Substitutions in a nanobody modelled against a streptococcal TIGR04540 family protein

The target was a TIGR04540 family protein from Streptococcus, or possibly one domain of it. Its site was largely helical, with flanking loops and the N-terminus. All structures and binding outcomes below came from prediction, and none was measured.

Target sequence: MSSIFDKYEYVAYPATVLTLTSELRVIIDDYREGKLDNREIEEIILFYANNNKEKLFDEDELNITVQRKLGKQRLNVLRNILKNNQK

Starting binder, a 119-residue nanobody: QVQLVESGGGLVQAGGSLRLSCAASGSISSINIMGWYRQAPGKQRELVAAIFSKGNAIYADSVKGRFTISRDNAKNTVYLQMNSLKPGDTAVYYCNLGQLLSGKITSYWGQGTQVTVSS

Predicted complex (target, then binder):
């Protein structure tokens, strides 16, 4: 039984903020192309937040380096995914 | 607020088995992940196994085939069945719940339970 990271060959434990951001760019692009559904991307983001918290967040906000390196378009996608979990 | 109650740690001989349990209570989102992490002295905490609310599981390579994670969503309880234990599995094992709730991602940790595997 493959994890979602094995299924799509994503790196589960990126070593740095930059490698995490590179994976996020690919993951978000795959989501936008329909390769991932909403549930799959939510699980990936939750796993990264739970296992790479210090790379992804500064307190309760996305790390500023992550924000800058993702860029406006991908950042908006990420923020919308996070909003959909408020219900 | 989430509270985690752990049980099941202890001393066991190599080749033996233990079962860890962790019950979660409080405000638990339908989008959550529960799991077990471990930390041996002088080492960084590492993931052992995690399971999403829908049942997908992730295992560290070092425990694949020996450990099984499962969950009972009705009880919000996660279990770790640890078989074929080795001295290298000796560590403090921590229960963890991560969830996305009210637009925030929050992580909760148990106090940890010692697992000691003697040779």
């Amino acid at each position: 039984m493959s994890s979602i990271f094995d299924k799509y060959e994503y790196v589960a434990y990126p070593a740095t903020v930059l490698t995490l951001t590179s994976e996020l760019r690919v993951i978000i692009d795959d989501y936008r192309e329909g390769k991932l559904d909403n549930r799959e991307i939510e699980e990936i983001i939750l796993f990264y937040a739970n296992n790479n918290k210090e790379k992804l967040f500064d307190e309760d906000e996305l790390n500023i380096t992550v924000q800058r390196k993702l860029g406006k378009q991908r950042l908006n996608v990420l923020r919308n995914i996070l909003k959909n979990n408020q219900k | 607020q989430v509270q985690l109650v752990e049980s099941g740690g202890g001393l066991v001989q190599a080749g033996g088995s233990l079962r860890l349990s962790c019950a979660a209570s409080g405000s638990i989102s339908s989008i959550n992940i529960m799991g077990w992490y471990r930390q041996a002295p002088g080492k960084q905490r590492e993931l052992v196994a995690a399971i999403f609310s829908k049942g997908n599981a992730i295992y560290a390579d070092s425990v694949k085939g020996r450990f099984t994670i499962s969950r009972d969503n009705a009880k919000n309880t996660v279990y770790l069945q640890m078989n074929s234990l080795k001295p290298g599995d000796t560590a403090v094992y921590y229960c963890n719940l991560g969830q996305l709730l009210s637009g925030k991602i929050t992580s909760y940790w148990g106090q940890g339970t010692q697992v000691t595997v003697s040779s």

The site centred on the target helix running through Glu43, Leu46, Phe47 and Asn50, with Phe5 and Tyr13 on one side and Leu82 and Asn85 on the other. Numbering is sequential along each chain and follows no antibody scheme. Each mutant was made from, and compared with, the best binder so far, called the parent.

Mutant 1. G98K replaced a CDR3 glycine that lay in light contact with target Leu46 and Asn50. The predicted effect on the binder's hold was a severe loosening. No reliable complex emerged, suggesting that a long, charged side chain could not be accommodated so close to the helix.

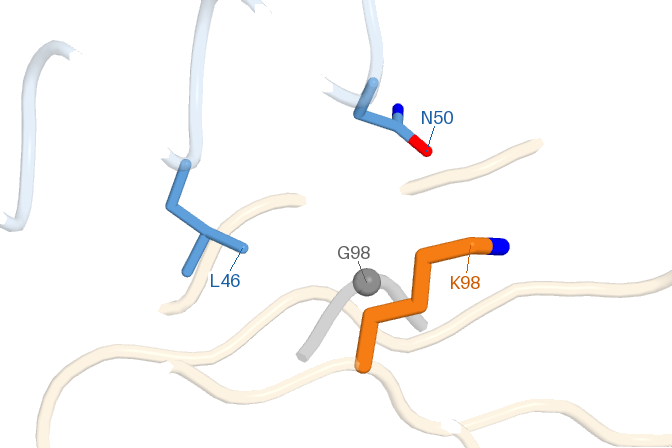
G98K near target Leu46 and Asn50, with the old side chain gray, the new one orange and target residues blue. Throughout, dashed lines are the polar contacts of just the one model drawn; the text follows the consensus of the predictions, so the two can differ.

Mutant 2. I33V shortened a CDR1 residue that rested against target Leu46, Phe47 and Asn50. In its presence, predicted binding appeared unaffected, and the parent stayed. Valine retained only Leu46, but new contacts from binder Ile31 to target Asn85 and binder Ile105 to target Leu46 may have compensated.

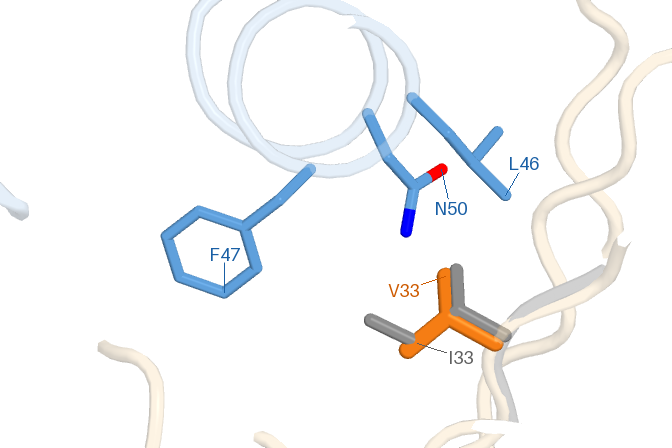
I33V with target Leu46, Phe47 and Asn50.

Mutant 3. I31V trimmed a CDR1 residue that grazed target Glu42, Leu46 and Asn85. Grafting it onto the parent improved the modelled grip, and this mutant became the parent. Valine settled against Glu42, perhaps because the shorter branched side chain fitted this edge of the site more easily.

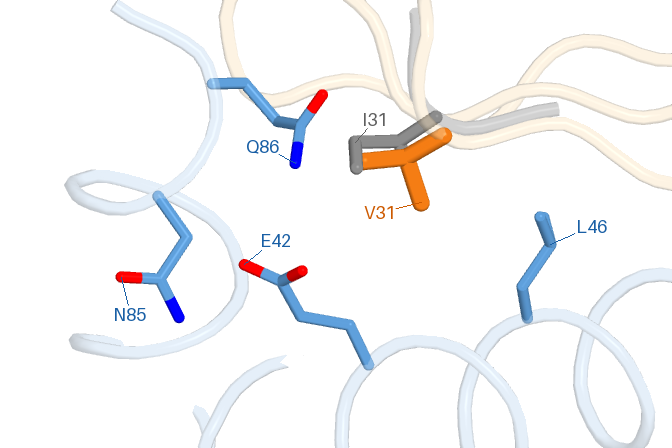
I31V with target Glu42, Leu46, Asn85 and Gln86.

Mutant 4. I33A and G98R altered the isoleucine lying on target Leu46 and Phe47 and the glycine near target Leu46 and Asn50. For this mutant, predicted binding deteriorated sharply, and no dependable placement was found. Arginine may have crowded the helix as proposed for lysine, but lost packing at position 33 could also have contributed.

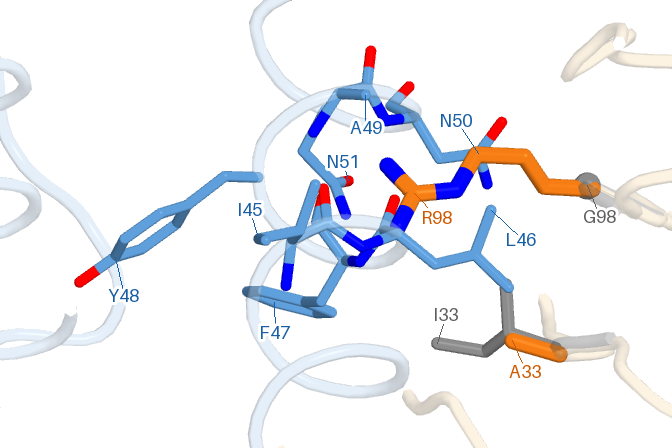
I33A and G98R laid onto the parent's pose, beside target Leu46, Phe47 and Asn50.

Mutant 5. A50L enlarged a CDR2 residue that only brushed target Phe47. The prediction flagged it as looser than the parent. Leucine reached Phe47, but binder Ile33 and Leu47 lost that ring, and binder Tyr37 lost its packing with target Asn51. The added bulk apparently displaced existing contacts.

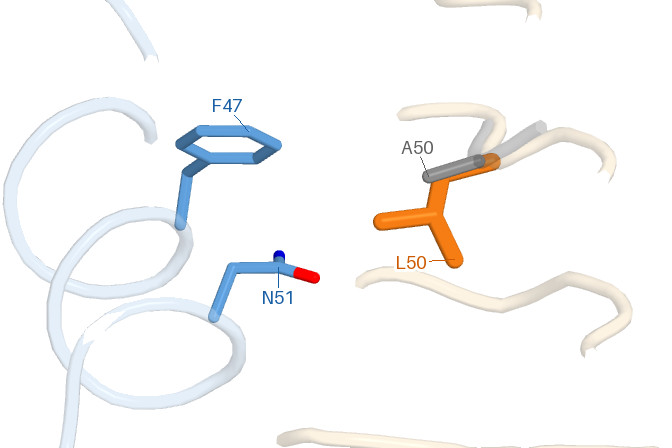
A50L with target Phe47 and Asn51.

Mutant 6. I58F placed a ring where a CDR2 isoleucine met target Ser3, Phe5 and Phe47. It was predicted to make no difference to binding and was not kept. Phenylalanine added target Ala12 and Tyr13, while binder Ile105 lost target Leu82, possibly offsetting the gain.

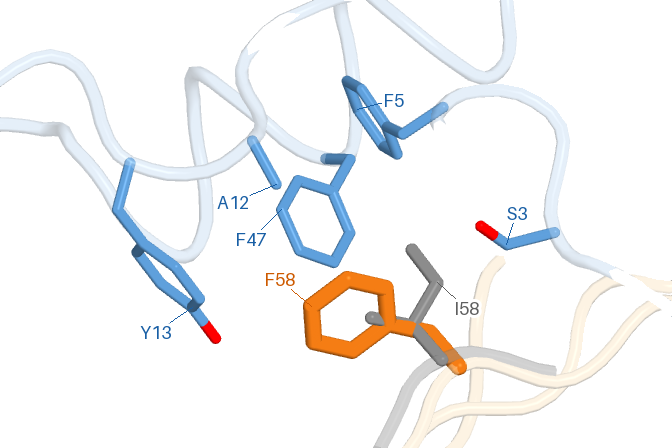
I58F with target Ser3, Phe5, Ala12, Tyr13 and Phe47.

Mutant 7. I33V was tried in the Val31 parent, where Ile33 touched target Leu46 and Phe47. The computed hold was neither tighter nor looser, and the parent stayed. Valine again kept only Leu46, suggesting that this residue's reach to Phe47 was dispensable.

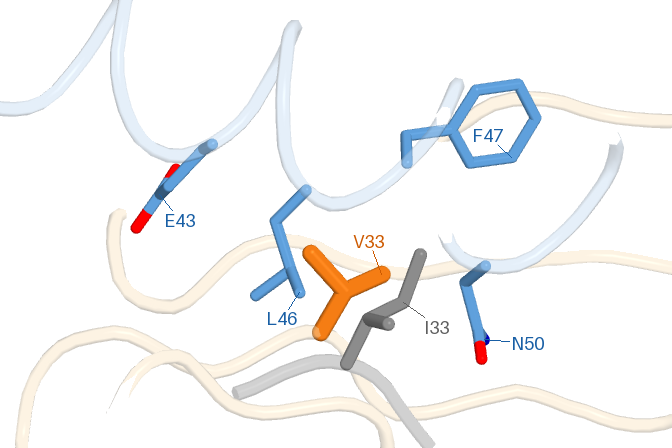
I33V with target Glu43, Leu46, Phe47 and Asn50.

Mutant 8. K54N and N56G changed CDR2, where Lys54 lay against the like-charged target Arg39 and Asn56 skimmed target Ser2, Ile4 and Glu43. With both present, predicted binding appeared enhanced, giving a new parent. Both new residues lightly touched target Met1, and binder Ala57 formed a backbone hydrogen bond with it. Binder Phe52 gained target Ser3, and binder Tyr37 hydrogen-bonded to target Asn50. Relief of charge repulsion and a more adaptable loop were both plausible causes, but neither substitution was tested alone.

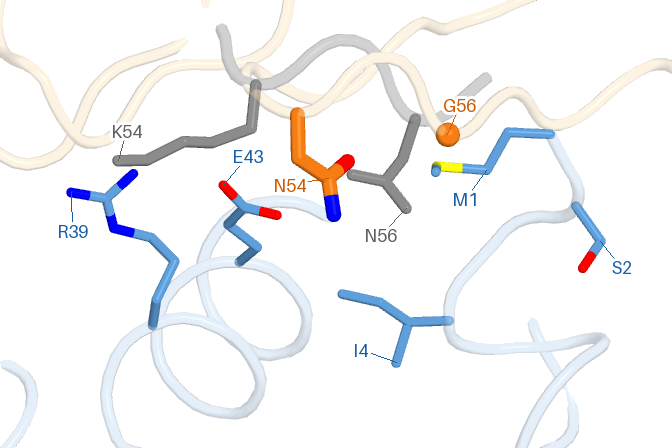
K54N and N56G with target Met1, Ser2, Ile4, Arg39 and Glu43.

Mutant 9. G56P and L101V replaced residues that lightly touched target Met1 to Ser3 and target Asn85, respectively. Grafting them onto the parent loosened its modelled grip. Their own contacts persisted, but binder Phe52 lost target Ser3 and Phe5, and a hydrogen bond to target Glu43 passed from binder Ser53 to Asn54. Proline may have constrained CDR2, although its effect was not separated from valine's.

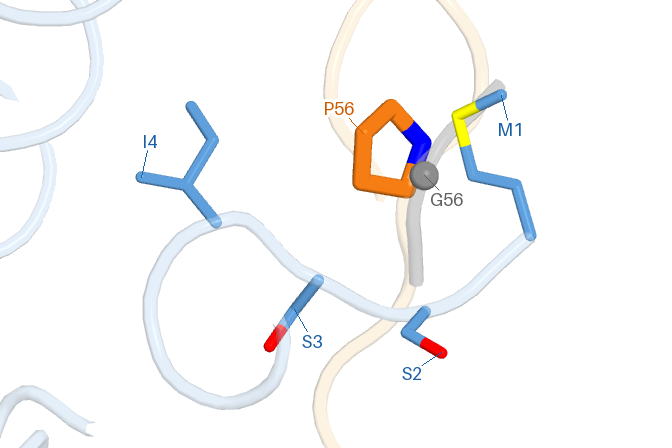
G56P with target Met1, Ser2, Ser3 and Ile4.

Mutant 10. I58F was tried in the Asn54/Gly56 parent, where Ile58 still met target Ser3, Phe5 and Phe47. For this mutant, predicted binding persisted unchanged, and the parent stayed. The ring traded Phe5 for target Ala12 and Tyr13, suggesting that this patch accepted either hydrophobic shape.

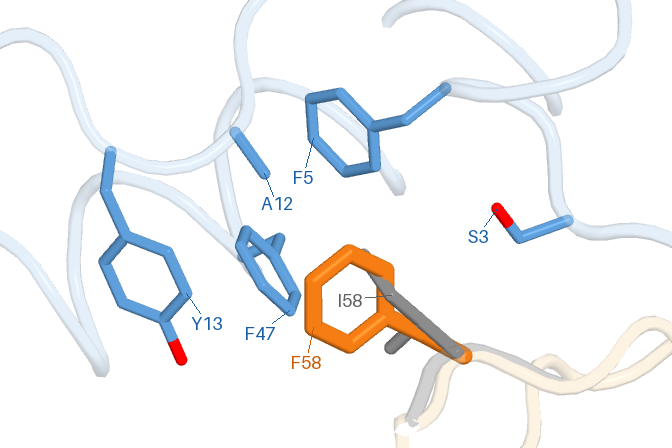
I58F with target Ser3, Phe5, Ala12, Tyr13 and Phe47.

Mutant 11. F52G removed a CDR2 ring that lay against target Ser3, Phe5, Glu43 and Phe47. It was flagged as looser than the parent in the prediction. Glycine barely reached Glu43, and binder Tyr37 lost its hydrogen bond to target Asn50. The ring had probably filled the space between the target's N-terminal segment and central helix.

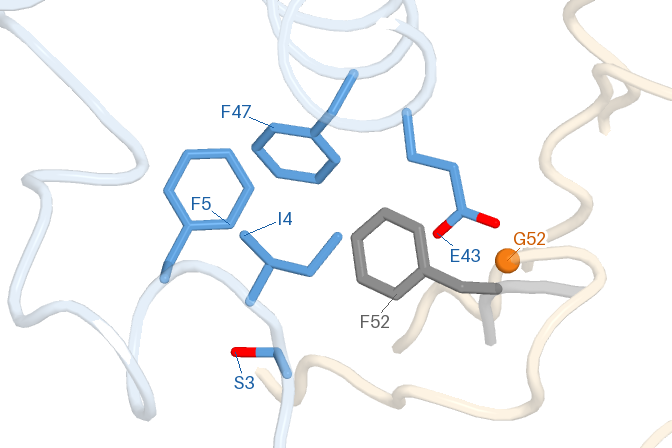
F52G with target Ser3, Ile4, Phe5, Glu43 and Phe47.

Mutant 12. A50L was introduced into the Asn54/Gly56 parent, where Ala50 remained marginally in contact with target Phe47. It made no difference to computed binding and was not kept. Leucine met Phe47 and binder Ser53 gained a backbone hydrogen bond to target Glu43, but hydrogen bonds to target Asn50 and Asn85 disappeared. In both backgrounds, leucine seemed to gain contact at a cost elsewhere.

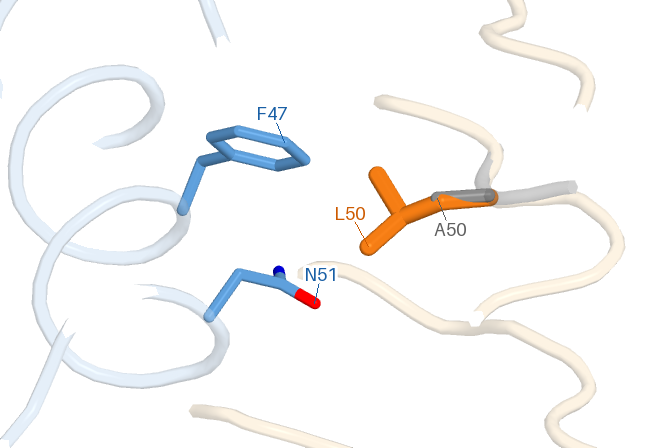
A50L with target Phe47 and Asn51.

Mutant 13. I33Y and I105H replaced the isoleucine on target Leu46 and Phe47 and a CDR3 isoleucine on target Leu46, Ala49 and Phe57. The predicted hold became far looser, with no trustworthy complex. Rigid, more polar rings may have suited this hydrophobic surface poorly, although either substitution could have been responsible.

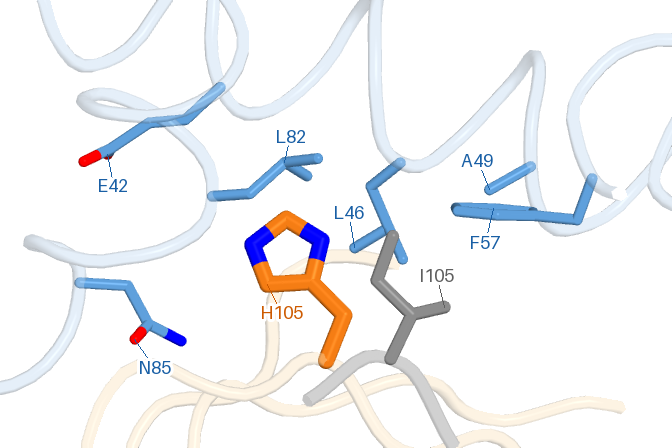
I105H laid onto the parent's pose, beside target Leu46, Ala49, Phe57 and Leu82.

Mutant 14. V31I and I33V changed the CDR1 residues touching target Arg39 and Glu42, and target Leu46 and Phe47, respectively. In their presence, modelled binding appeared unaffected, and the parent stayed. Ile31 kept both partners, while Val33 kept only Leu46. The earlier advantage of Val31 may therefore have depended on its surroundings.

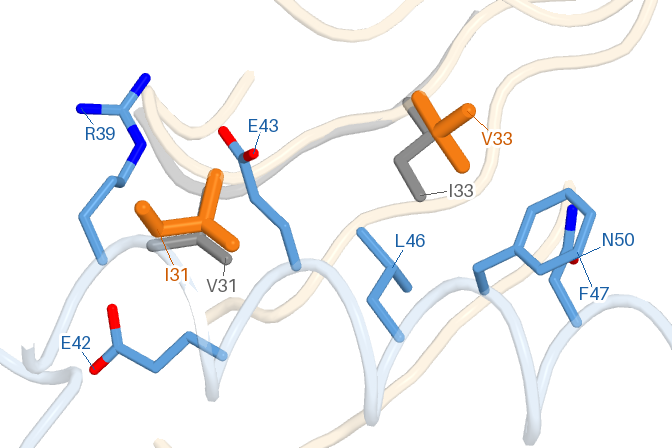
V31I and I33V with target Arg39, Glu42, Leu46 and Phe47.

Mutant 15. G98S added a small polar side chain to the glycine bordering target Leu46 and Asn50. Grafting it onto the parent improved the predicted grip, and it was carried forward. Serine nestled against Asn50, binder Ile33 and Ser53 gained contacts with target Glu43, and binder Leu100 reached target Leu46, although backbone hydrogen bonds to target Asn85 were lost. Serine probably filled a space too tight for lysine or arginine.

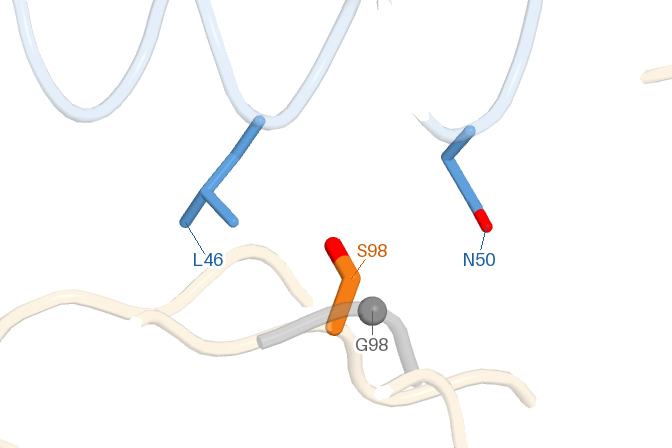
G98S with target Leu46 and Asn50.

Mutant 16. L100W and I105M altered CDR3, where Leu100 contacted target Glu42, Leu46, Leu82 and Asn85, and Ile105 contacted target Leu46 and Ala49. For this mutant, predicted binding deteriorated. Tryptophan hydrogen-bonded to the Glu42 backbone and added target Ile45, and methionine added target Asn50. However, binder Ile33 and Ser53 lost target Glu43, so the pair may have gained CDR3 contact at the other loops' expense.

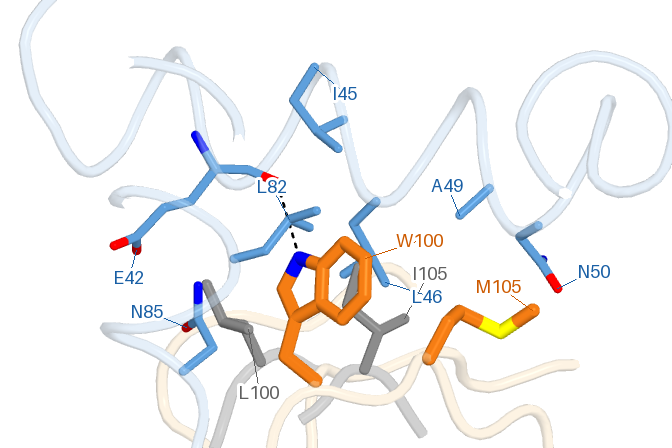
L100W and I105M with target Glu42, Ile45, Leu46, Ala49, Asn50, Leu82 and Asn85.

Mutant 17. G56S gave a side chain to the glycine skirting target Met1 to Ser3. The prediction flagged it as looser than the parent. Serine pressed against Met1 and binder Ile105 gained target Leu82, so the contacts did not explain the decline. The loop may have needed a backbone conformation that favors glycine.

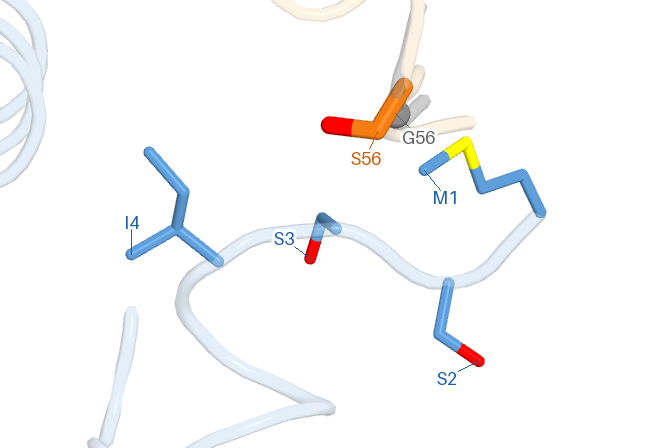
G56S with target Met1, Ser2, Ser3 and Ile4.

Mutant 18. I58G and G103S changed the isoleucine resting on target Tyr13 and Phe47 and a CDR3 glycine near target Leu82, Asn85 and Gln86. Together they were predicted to impair binding. The binder shifted, Ser103 hydrogen-bonded to the backbone of target Lys83, and binder Phe52 exchanged target Ser3 and Ile4 for Tyr8 and Ile44. Losing the hydrophobic side chain at position 58 may have allowed the slide, though serine's part was not isolated.

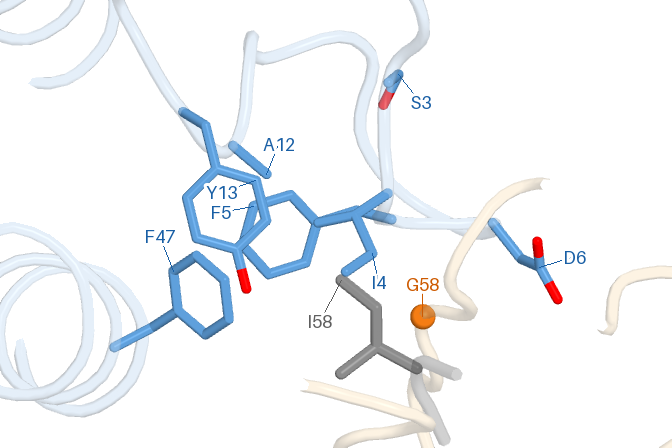
I58G with target Ser3, Phe5, Tyr13 and Phe47.

The best design overall was mutant 15, carrying I31V, K54N, N56G and G98S. It was predicted to bind far better than the starting nanobody, with moderate confidence in the modelled interface.

Final sequence: QVQLVESGGGLVQAGGSLRLSCAASGSISSVNIMGWYRQAPGKQRELVAAIFSNGGAIYADSVKGRFTISRDNAKNTVYLQMNSLKPGDTAVYYCNLSQLLSGKITSYWGQGTQVTVSS

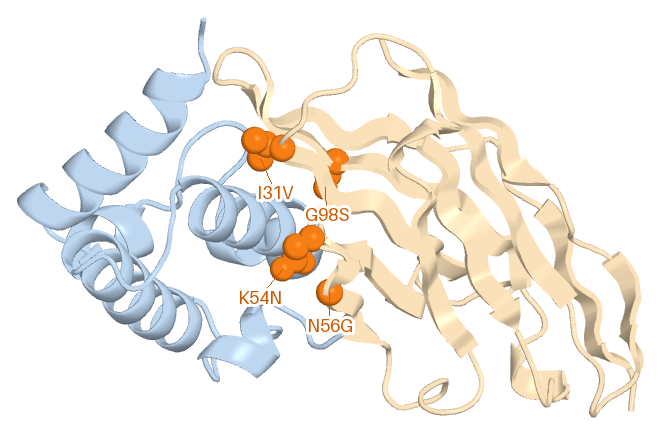
The final complex, with the target pale blue, the binder pale orange and side chains that differ from the start as orange spheres.

The predictions favored hydrophobic coverage of target Leu46 and Phe47 and their surroundings. In the binder, this came from Phe52, isoleucine or valine at 33, isoleucine or phenylalanine at 58, and Leu47, Leu100 and Ile105. Polar partners completed the final interface: binder Tyr37, Asn96 and Ser107 hydrogen-bonded to target Asn50, and binder Ser53 to target Arg39 and Glu43. The backbones of binder Ala57 and Ser102 paired with the target's N-terminus and Asn85, respectively.

Close to the target, the predictions favored small binder residues: serine at 98, glycine at 56, alanine at 50 and, less consistently, valine at 31. A neutral residue at 54, near target Arg39, was favored as part of a pair. They disfavored long, positively charged side chains at 98, removal of the Phe52 ring, and the paired replacements tried at 33 and 105, 100 and 105, and 58 and 103. Extra contact from a larger side chain often brought no predicted gain, particularly when other contacts were lost.